Binder substitutions against a bacterial dTTP/UTP pyrophosphatase

The target is a bacterial dTTP/UTP pyrophosphatase.

Target sequence: MASSPVLILASASPRRADLLARVGISFIRRPVAVAEDVLPGERGPDAALRLARAKARSARDDADPEDAPLLACDTLVCCGGAVFGKPSDRTEARAMLRALSGRWHEVVTGIVLARPTGEIAADSVVTRVRFARLEPWEIDRYVDGGEPLGKAGAYAIQGAGAWFVERVEGSVTNVIGLPVERLRAMLLTAGHPGPSLRGPGGPGQSPASERNFS

Starting minibinder sequence: QYSMRLDFSGVPSREDRQEVLDLFDDLFFEFFSSFFSRASSGSNSAESEEEFDEAQREFQRRFNELLRRRR

The two are predicted to dock like this:
């Protein structure tokens, strides 16, 4: 019986958990909180990778099996030299969306795959996104709906924020928060068996994939 | 790393953009789930990556066709 090793997802993001479940990778969630500050002068790809590494270190448990890979990610939005994390409140969310209006920006995800013995792979993945020009009332309506909170750059492409998107160049799953194309390459490098043969909708979906640490 | 190019600028409404993203989600997993599975079965990684790259190109062609019909 050749089952995949259980991946530890060091993320509180339900979107990342959903993407892993949909590609058929068995995992347990171990959300962690780390300081999410971008350092003065820090570039987005460097910040995203640093924060992903901090999450990976914070989530490692001495009791983890030696062959249990751990996946950590951090997503930021970069525009005009500014690096945006999650907005602290609705006022900041509006300011982020005004800055993104009518412009290209980059969605940058730091992605780290590690075992107890050390880091296997680490990268930052960049996707370019262009917003339509946004009217102030569009921004207000969107922010008042609450979706921006908890989202880098104050928007989600899998929700009402899709209305703002004119163009995506790169990985759409990266914009959601987990670049599955890059994850696949990392898992192959690590010798991880990858998805089960059942695919989306199989018995390993959401409830089993979300169980806490056993 | 192969990446996709999605251009919604010709799509007539923002509601259509959401529908196109929903179709991307469904089609992406339809096209790629077997390649993730084959990576798990010990397939040669070079052959697996080439097959995945071909699937990405085919998905891009099919997705662009869907966008064209929406414009």
């Amino acid at each position: 019986m050749a089952s995949s090793p259980v991946l530890i997802l060091a993320s509180a993001s339900p979107r990342r958990a959903d993407l892993l479940a949909r590609v058929g990778i068995s995992f347990i969630r171990r959300p962690v909180a780390v300081a999410e500050d971008v350092l003065p002068g820090e570039r987005g790809p460097d910040a995203a990778l640093r924060l992903a590494r901090a999450k990976a270190r914070s989530a490692r448990d001495d009791a983890d099996p030696e062959d249990a890979p751990l996946l950590a990610c951090d997503t930021l939005v970069c525009c005009g030299g500014a690096v945006f994390g999650k907005p602290s409140d609705r006022t900041e969310a509006r300011a982020m969306l005004r800055a993104l209006s009518g412009r290209w920006h980059e969605v940058v995800t730091g992605i780290v795959l590690a075992r107890p013995t050390g880091e296997i792979a680490a990268d930052s993945v960049v996707t370019r996104v262009r917003f339509a020009r946004l009217e102030p009332w569009e921004i207000d309506r969107y922010v008042d709906g609450g979706e921006p909170l908890g989202k880098a750059g104050a928007y989600a492409i899998q929700g009402a924020g899709a209305w703002f998107v004119e163009r995506v160049e790169g990985s759409v799953t990266n914009v959601i928060g987990l670049p599955v194309e890059r994850l696949r390459a990392m898992l192959l490098t690590a010798g991880h068996p990858g998805p089960s043969l059942r695919g989306p909708g199989g018995p390993g979906q959401s409830p089993a994939s979300e169980r806490n640490f056993s | 790393q192969y990446s996709m190019r999605l251009d919604f600028s010709g799509v007539p409404s923002r509601e259509d953009r959401q529908e196109v993203l929903d179709l991307f989600d469904d089609l992406f997993f339809e096209f790629f789930s077997s390649f993730f599975s084959r990576a798990s079965s010990g397939s040669n990684s070079a052959e697996s990556e080439e097959e995945f790259d071909e699937a990405q190109r085919e998905f891009q062609r099919r997705f662009n066709e869907l966008l064209r019909r929406r414009r």

All structures and binding effects here are model predictions, and experiments might show something different.

The starting design, our first reference, has no reliably modelled position on the target, so its Ser34, in helix 1, has no assignable partners. Is predicted binding lower or higher after S34D?

Result: Higher, and this variant becomes the reference. Asp34 adds a negative charge but has no consistent target partner, so direct contacts do not explain the gain.

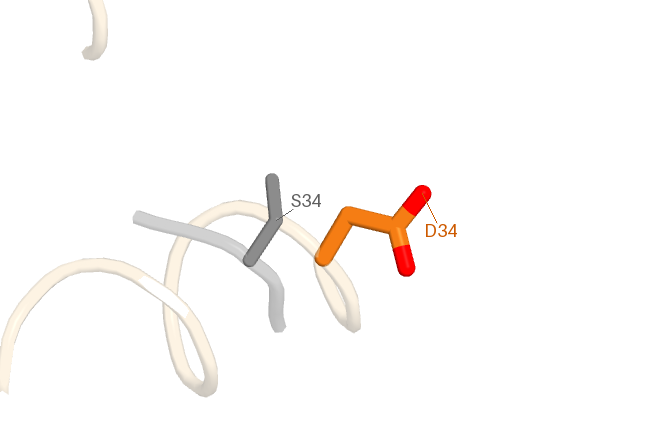
S34D, with no target residue near enough to draw; close-ups show old side chains in gray, new ones in orange and target residues in blue. Each close-up shows one of several predicted models, with close polar atoms joined by dashes; a bond that most other predictions lack is treated as absent in the text.

Binder Asp7, in the strand, forms a salt bridge with target Arg167. In the helices, Phe24 rests on target Val172, Phe36 on Val23, Val180, Arg184 and Pro195, and Phe52 on Glu181 and Arg184. Would a variant with D7Y, F24N, F36L and F52Y be expected to bind more weakly than the reference, or more strongly?

Result: Much more weakly, most likely, and the reference stays. The model cannot place this variant reliably. Losing a charge pair and altering the phenyl rings could each contribute.

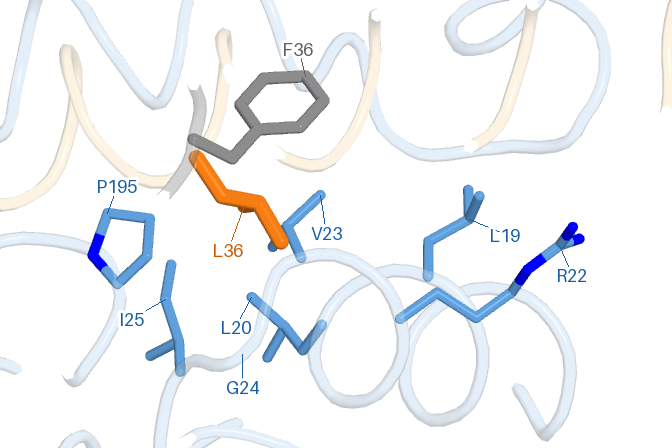
F36L, overlaid on the reference pose, near target Leu19, Arg22, Val23, Ile25 and Pro195.

Binder Ser48, in a loop, hydrogen-bonds to target Arg184 through both backbone and side chain. Does S48Y affect modelled binding?

Result: It seems to: binding weakens, and the substitution is dropped. No dependable complex emerges. A bulky ring may fit poorly where the small serine approaches the arginine.

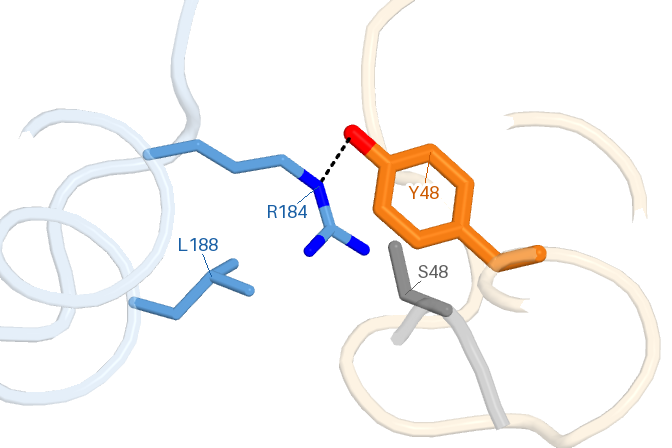
S48Y beside target Arg184 and Leu188.

Binder loop residues Met4 and Phe8 make backbone hydrogen bonds with target Gly170 and Glu166, respectively, and Phe8 also leans on Glu166. In helix 1, Phe28 contacts target Thr173, Val180 and Glu181, while Phe29 contacts Leu19, Arg22, Val23 and Thr173. What is the predicted binding verdict on M4L, F8M, F28Y and F29I together?

Result: Favorable, with much stronger binding, and all four enter the reference. Leu4 and Met8 preserve the backbone bonds, and Met8 now lies against target Val165. Tyr28 packs against and hydrogen-bonds to Glu181, while Ile29 still covers Leu19, Arg22 and Val23. Elsewhere, binder Phe59 gains target Phe213, and binder Asp25 loses a hydrogen bond to Gln158. A hydroxyl facing a carboxylate plausibly helps, though no substitution can be credited alone.

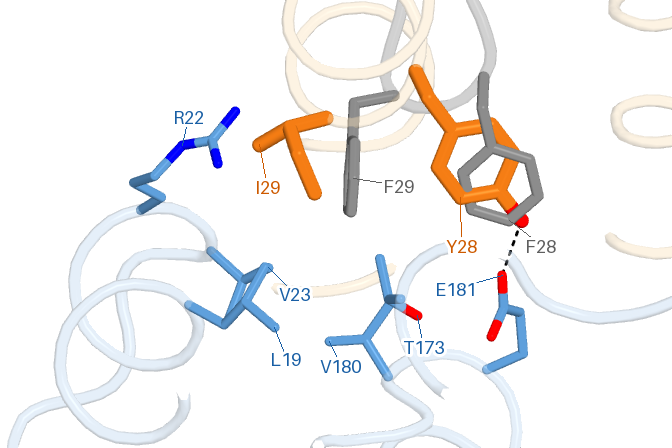
F29I and F28Y among target Leu19, Arg22, Val23, Thr173, Val180 and Glu181.

Binder Phe24 still rests on target Val172, and Phe36 now sits against Val180 and Arg184. After F24D and F36Y, is the binder predicted to bind more or less avidly?

Result: Far less avidly, it seems, so neither is kept. The binder's placement becomes uncertain. Pressing aspartate against valine would cost it its surrounding water without supplying a polar partner, although the added hydroxyl at 36 may also matter.

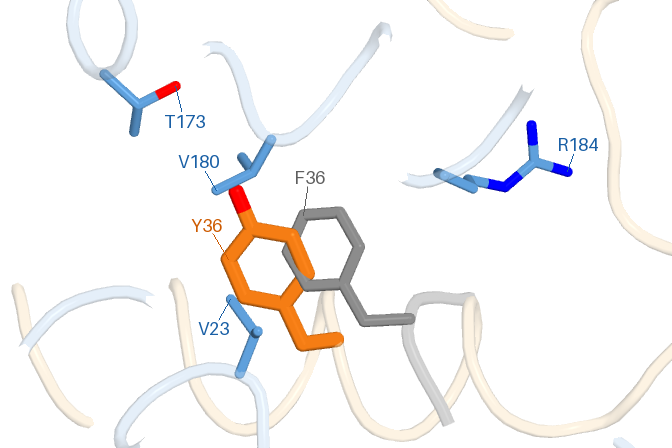
F36Y, overlaid on the reference pose, near target Val23, Thr173, Val180 and Arg184.

Binder Ile29 covers target Leu19, Arg22 and Val23, while Phe52, in helix 2, lies along Glu181 and Arg184. Briefly, what do I29N and F52H do to computed binding?

Result: They impair it greatly, and the reference stands. The model finds no convincing arrangement. Both new side chains are more polar, which probably suits neither the leucine and valine surface nor the hydrocarbon stems of the charged residues.

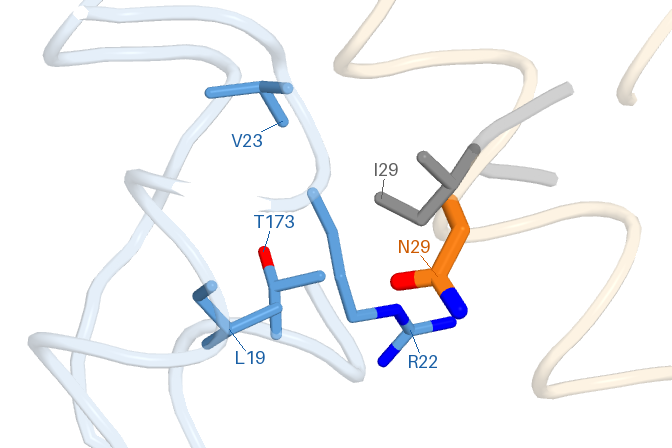
I29N, overlaid on the reference pose, near target Leu19, Arg22, Val23 and Thr173.

Binder Met8 touches target Val165 and bonds to the Glu166 backbone, and Phe24 contacts Val172. Loop residue Asn44 has no regular partner, while Glu49, in helix 2, forms a salt bridge with target Arg184. Is predicted binding lower or higher after M8D, F24V, N44D and E49W?

Result: Much lower, and the set is discarded. No trustworthy binding position remains. Possible causes include charge beside Val165, less coverage of Val172 and removal of the salt bridge.

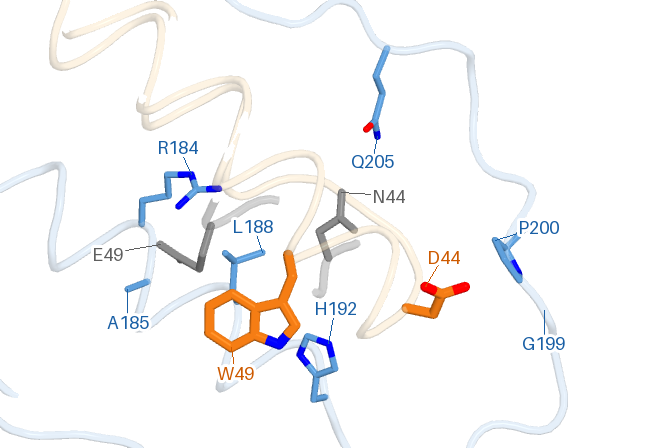
E49W and N44D, overlaid on the reference pose, near target Arg184, Ala185, Leu188 and His192.

In binder helix 2, Glu51 makes no lasting target contact, while Phe52 lies against target Glu181 and Arg184. Would the variant with E51A and F52Y be expected to bind more weakly or more strongly?

Result: Much more weakly, most likely, leaving the reference unchanged. Its docking is unresolved. Suspicion falls on position 52, since every variant with a more polar ring there fares badly, but removing Glu51 could also affect the binder's own helix.

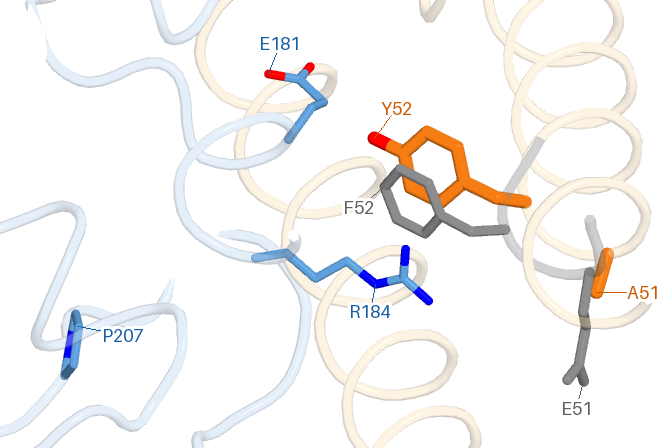
F52Y and E51A near target Glu181, Arg184 and Pro207.

In binder helix 1, Phe31 rests on target Ala208, and Arg38 has no persistent partner. Do F31I and R38F affect modelled binding?

Result: They seem to: binding weakens sharply, and both are set aside. The model cannot settle on a complex. Isoleucine may not reach the target's tail as the ring does, and Phe38 may leave a hydrophobic group exposed.

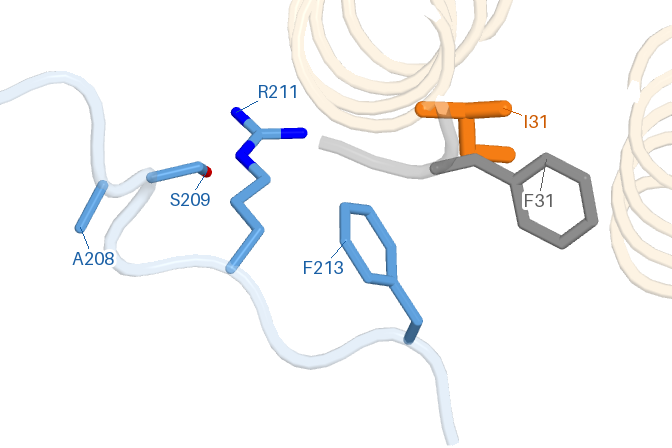
F31I near target Ala208, Ser209, Arg211 and Phe213.

Binder Leu21, in helix 1, contacts target Ile157 and Ala162, whereas loop residue Ser41 has no stable contact. What is the predicted verdict on L21V with S41D?

Result: Favorable, with stronger binding, and both join the reference. Val21 keeps the same partners, and Asp41 gains none. Binder Arg17 now hydrogen-bonds to the target's Val165 backbone, Gln18 meets Gly159, and Asp25 recovers its bond to Gln158. The shorter valine may let the helix sit closer, though its effect is not separated from that of Asp41.

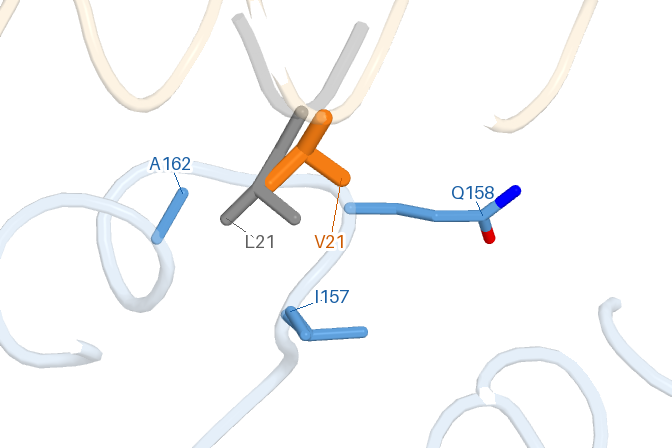
L21V beside target Ile157, Gln158 and Ala162.

Binder Asp26, in helix 1, forms a salt bridge with target Arg22, while Ser48 no longer has a regular partner. After D26E and S48Y, is the binder predicted to bind more or less avidly?

Result: Far less avidly, it seems, and the reference is retained. The modelled placement is unreliable. Glutamate preserves the charge but might overreach. S48Y has already hurt on its own, so D26E cannot be judged independently.

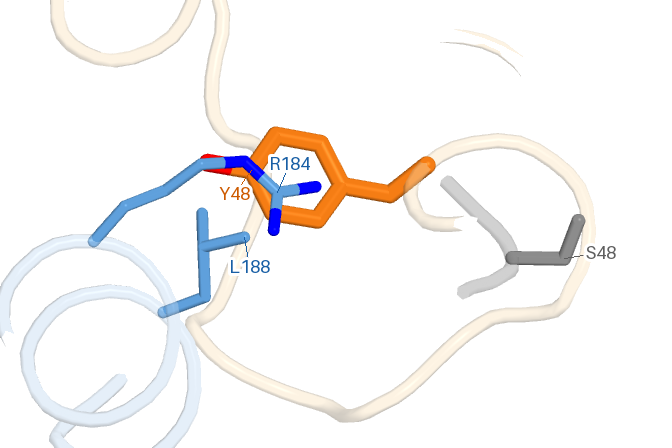
S48Y, overlaid on the reference pose, near target Arg184 and Leu188.

In the binder's strand, Arg5 grazes target Val168 and Glu169, and Asp7 grazes Glu166 and Arg167. Phe36 now nestles among target Ile25, Arg184, Leu187 and Leu197, while Arg69, in helix 2, has no consistent contact. Briefly, what do R5Q, D7K, F36Q and R69F do to computed binding?

Result: They impair it severely, and none is adopted. The binder docks differently, with Gln5, Lys7 and Phe69 lacking firm partners. Gln36 instead touches target Val23 and hydrogen-bonds to the Arg22 backbone. Losing the ring from a largely hydrophobic site may drive the shift, and Lys7 could also repel Arg167.

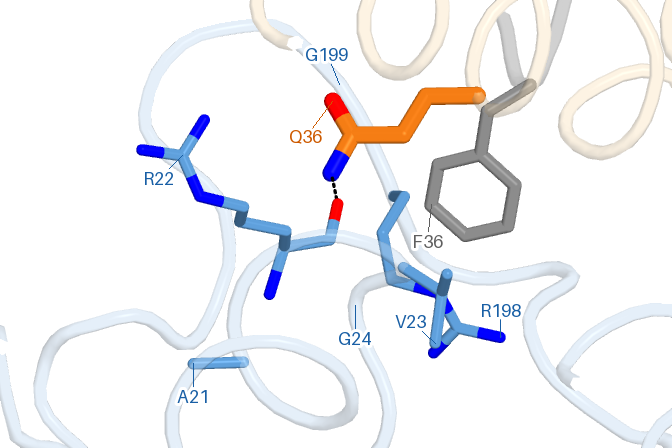
F36Q, with the old binder overlaid on the new pose, near target Ala21, Arg22, Val23 and Gly24.

Binder Leu6, in the strand, bonds to the target's Val168 backbone and touches Val172. Phe32, in helix 1, spans target Val23, Val180 and Arg184. Is predicted binding lower or higher after L6I and F32L?

Result: Much lower, so the reference holds. Ile6 preserves its contacts, but Leu32 reaches only Val180. Binder Met8 gains packing with target Glu166, and Phe35 with Arg184, while Arg17, Gln18 and Ser33 lose their links to target Val165, Gly159 and Val23, respectively. The likelier cause is that leucine cannot span the ring's site, though neither substitution is tested alone.

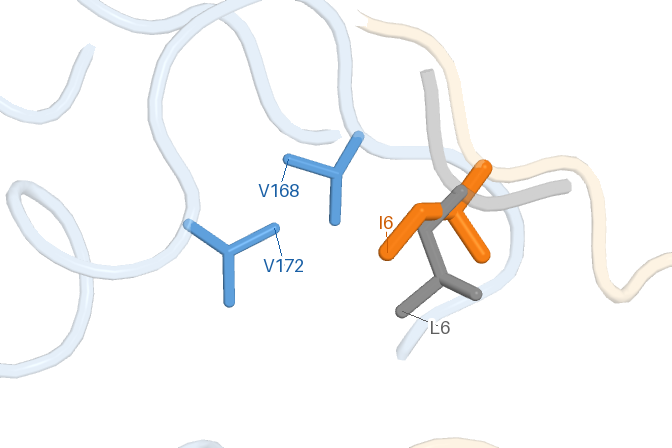
L6I beside target Val168 and Val172.

Binder Ser48 has no sustained target contact in the current reference. Would S48Y alone be expected to bind more weakly here, or more strongly?

Result: Much more weakly, most likely, and serine stays. Tyr48 only brushes target Arg184, and binder Glu15 loses its contact with Trp163. These small changes do not fully explain the drop; the ring may disturb the loop or the binder's seating.

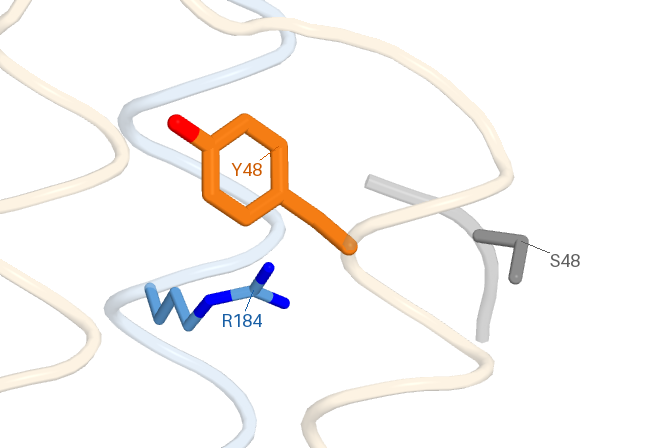
S48Y, with the old binder overlaid on the new pose, beside target Arg184.

Binder Ser37, in helix 1, skims target Arg198, Gly199 and Pro200, and Ser48 remains without a regular partner. Do S37R and S48Y affect modelled binding?

Result: They seem to: binding weakens greatly, and neither is carried forward. No well-defined complex is predicted. Arg37 could crowd the target loop or repel its Arg198, but S48Y alone is enough to cause a large loss.

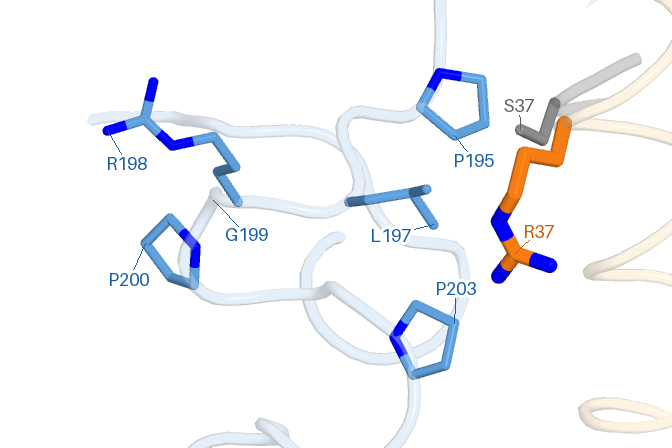
S37R near target Pro195, Leu197, Arg198, Gly199 and Pro200.

The best design carries M4L, F8M, L21V, F28Y, F29I, S34D and S41D. It has a confidently modelled interface and is predicted to bind far better than the start.

Final sequence: QYSLRLDMSGVPSREDRQEVVDLFDDLYIEFFSDFFSRASDGSNSAESEEEFDEAQREFQRRFNELLRRRR

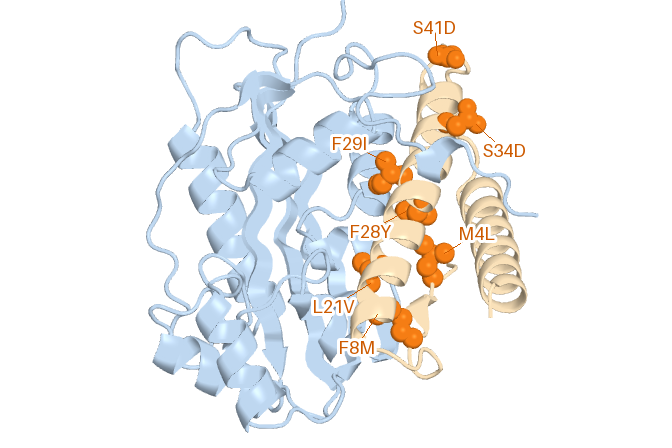
The final complex, with the target in pale blue, the binder in pale orange and side chains that differ from the start as orange spheres.

The predictions favor a binder that pairs its backbone at positions 4, 6, 8 and 9 with the target's Glu166 to Gly170 edge, beside a helix carrying hydrophobic side chains. That helix presents a compact Val21 to target Ile157 and Ala162, Phe24 to Val172, Ile29 to Leu19 and Val23, and Phe32 and Phe36 to the surface around Val180, Arg184 and Leu187. Binder Phe52 adds packing against Glu181 and Arg184.

Polar groups are favored where they have partners: binder Tyr28 with target Glu181, Asp25 and Asp26 with Arg22, Glu49 with Arg184, and Arg14 with Glu138. The clearest thing to avoid is tyrosine in place of binder Ser48. With less certainty, because these substitutions come in groups, the predictions also discourage smaller or more polar side chains at 24, 31, 32, 36 and 52, and a polar one at 29.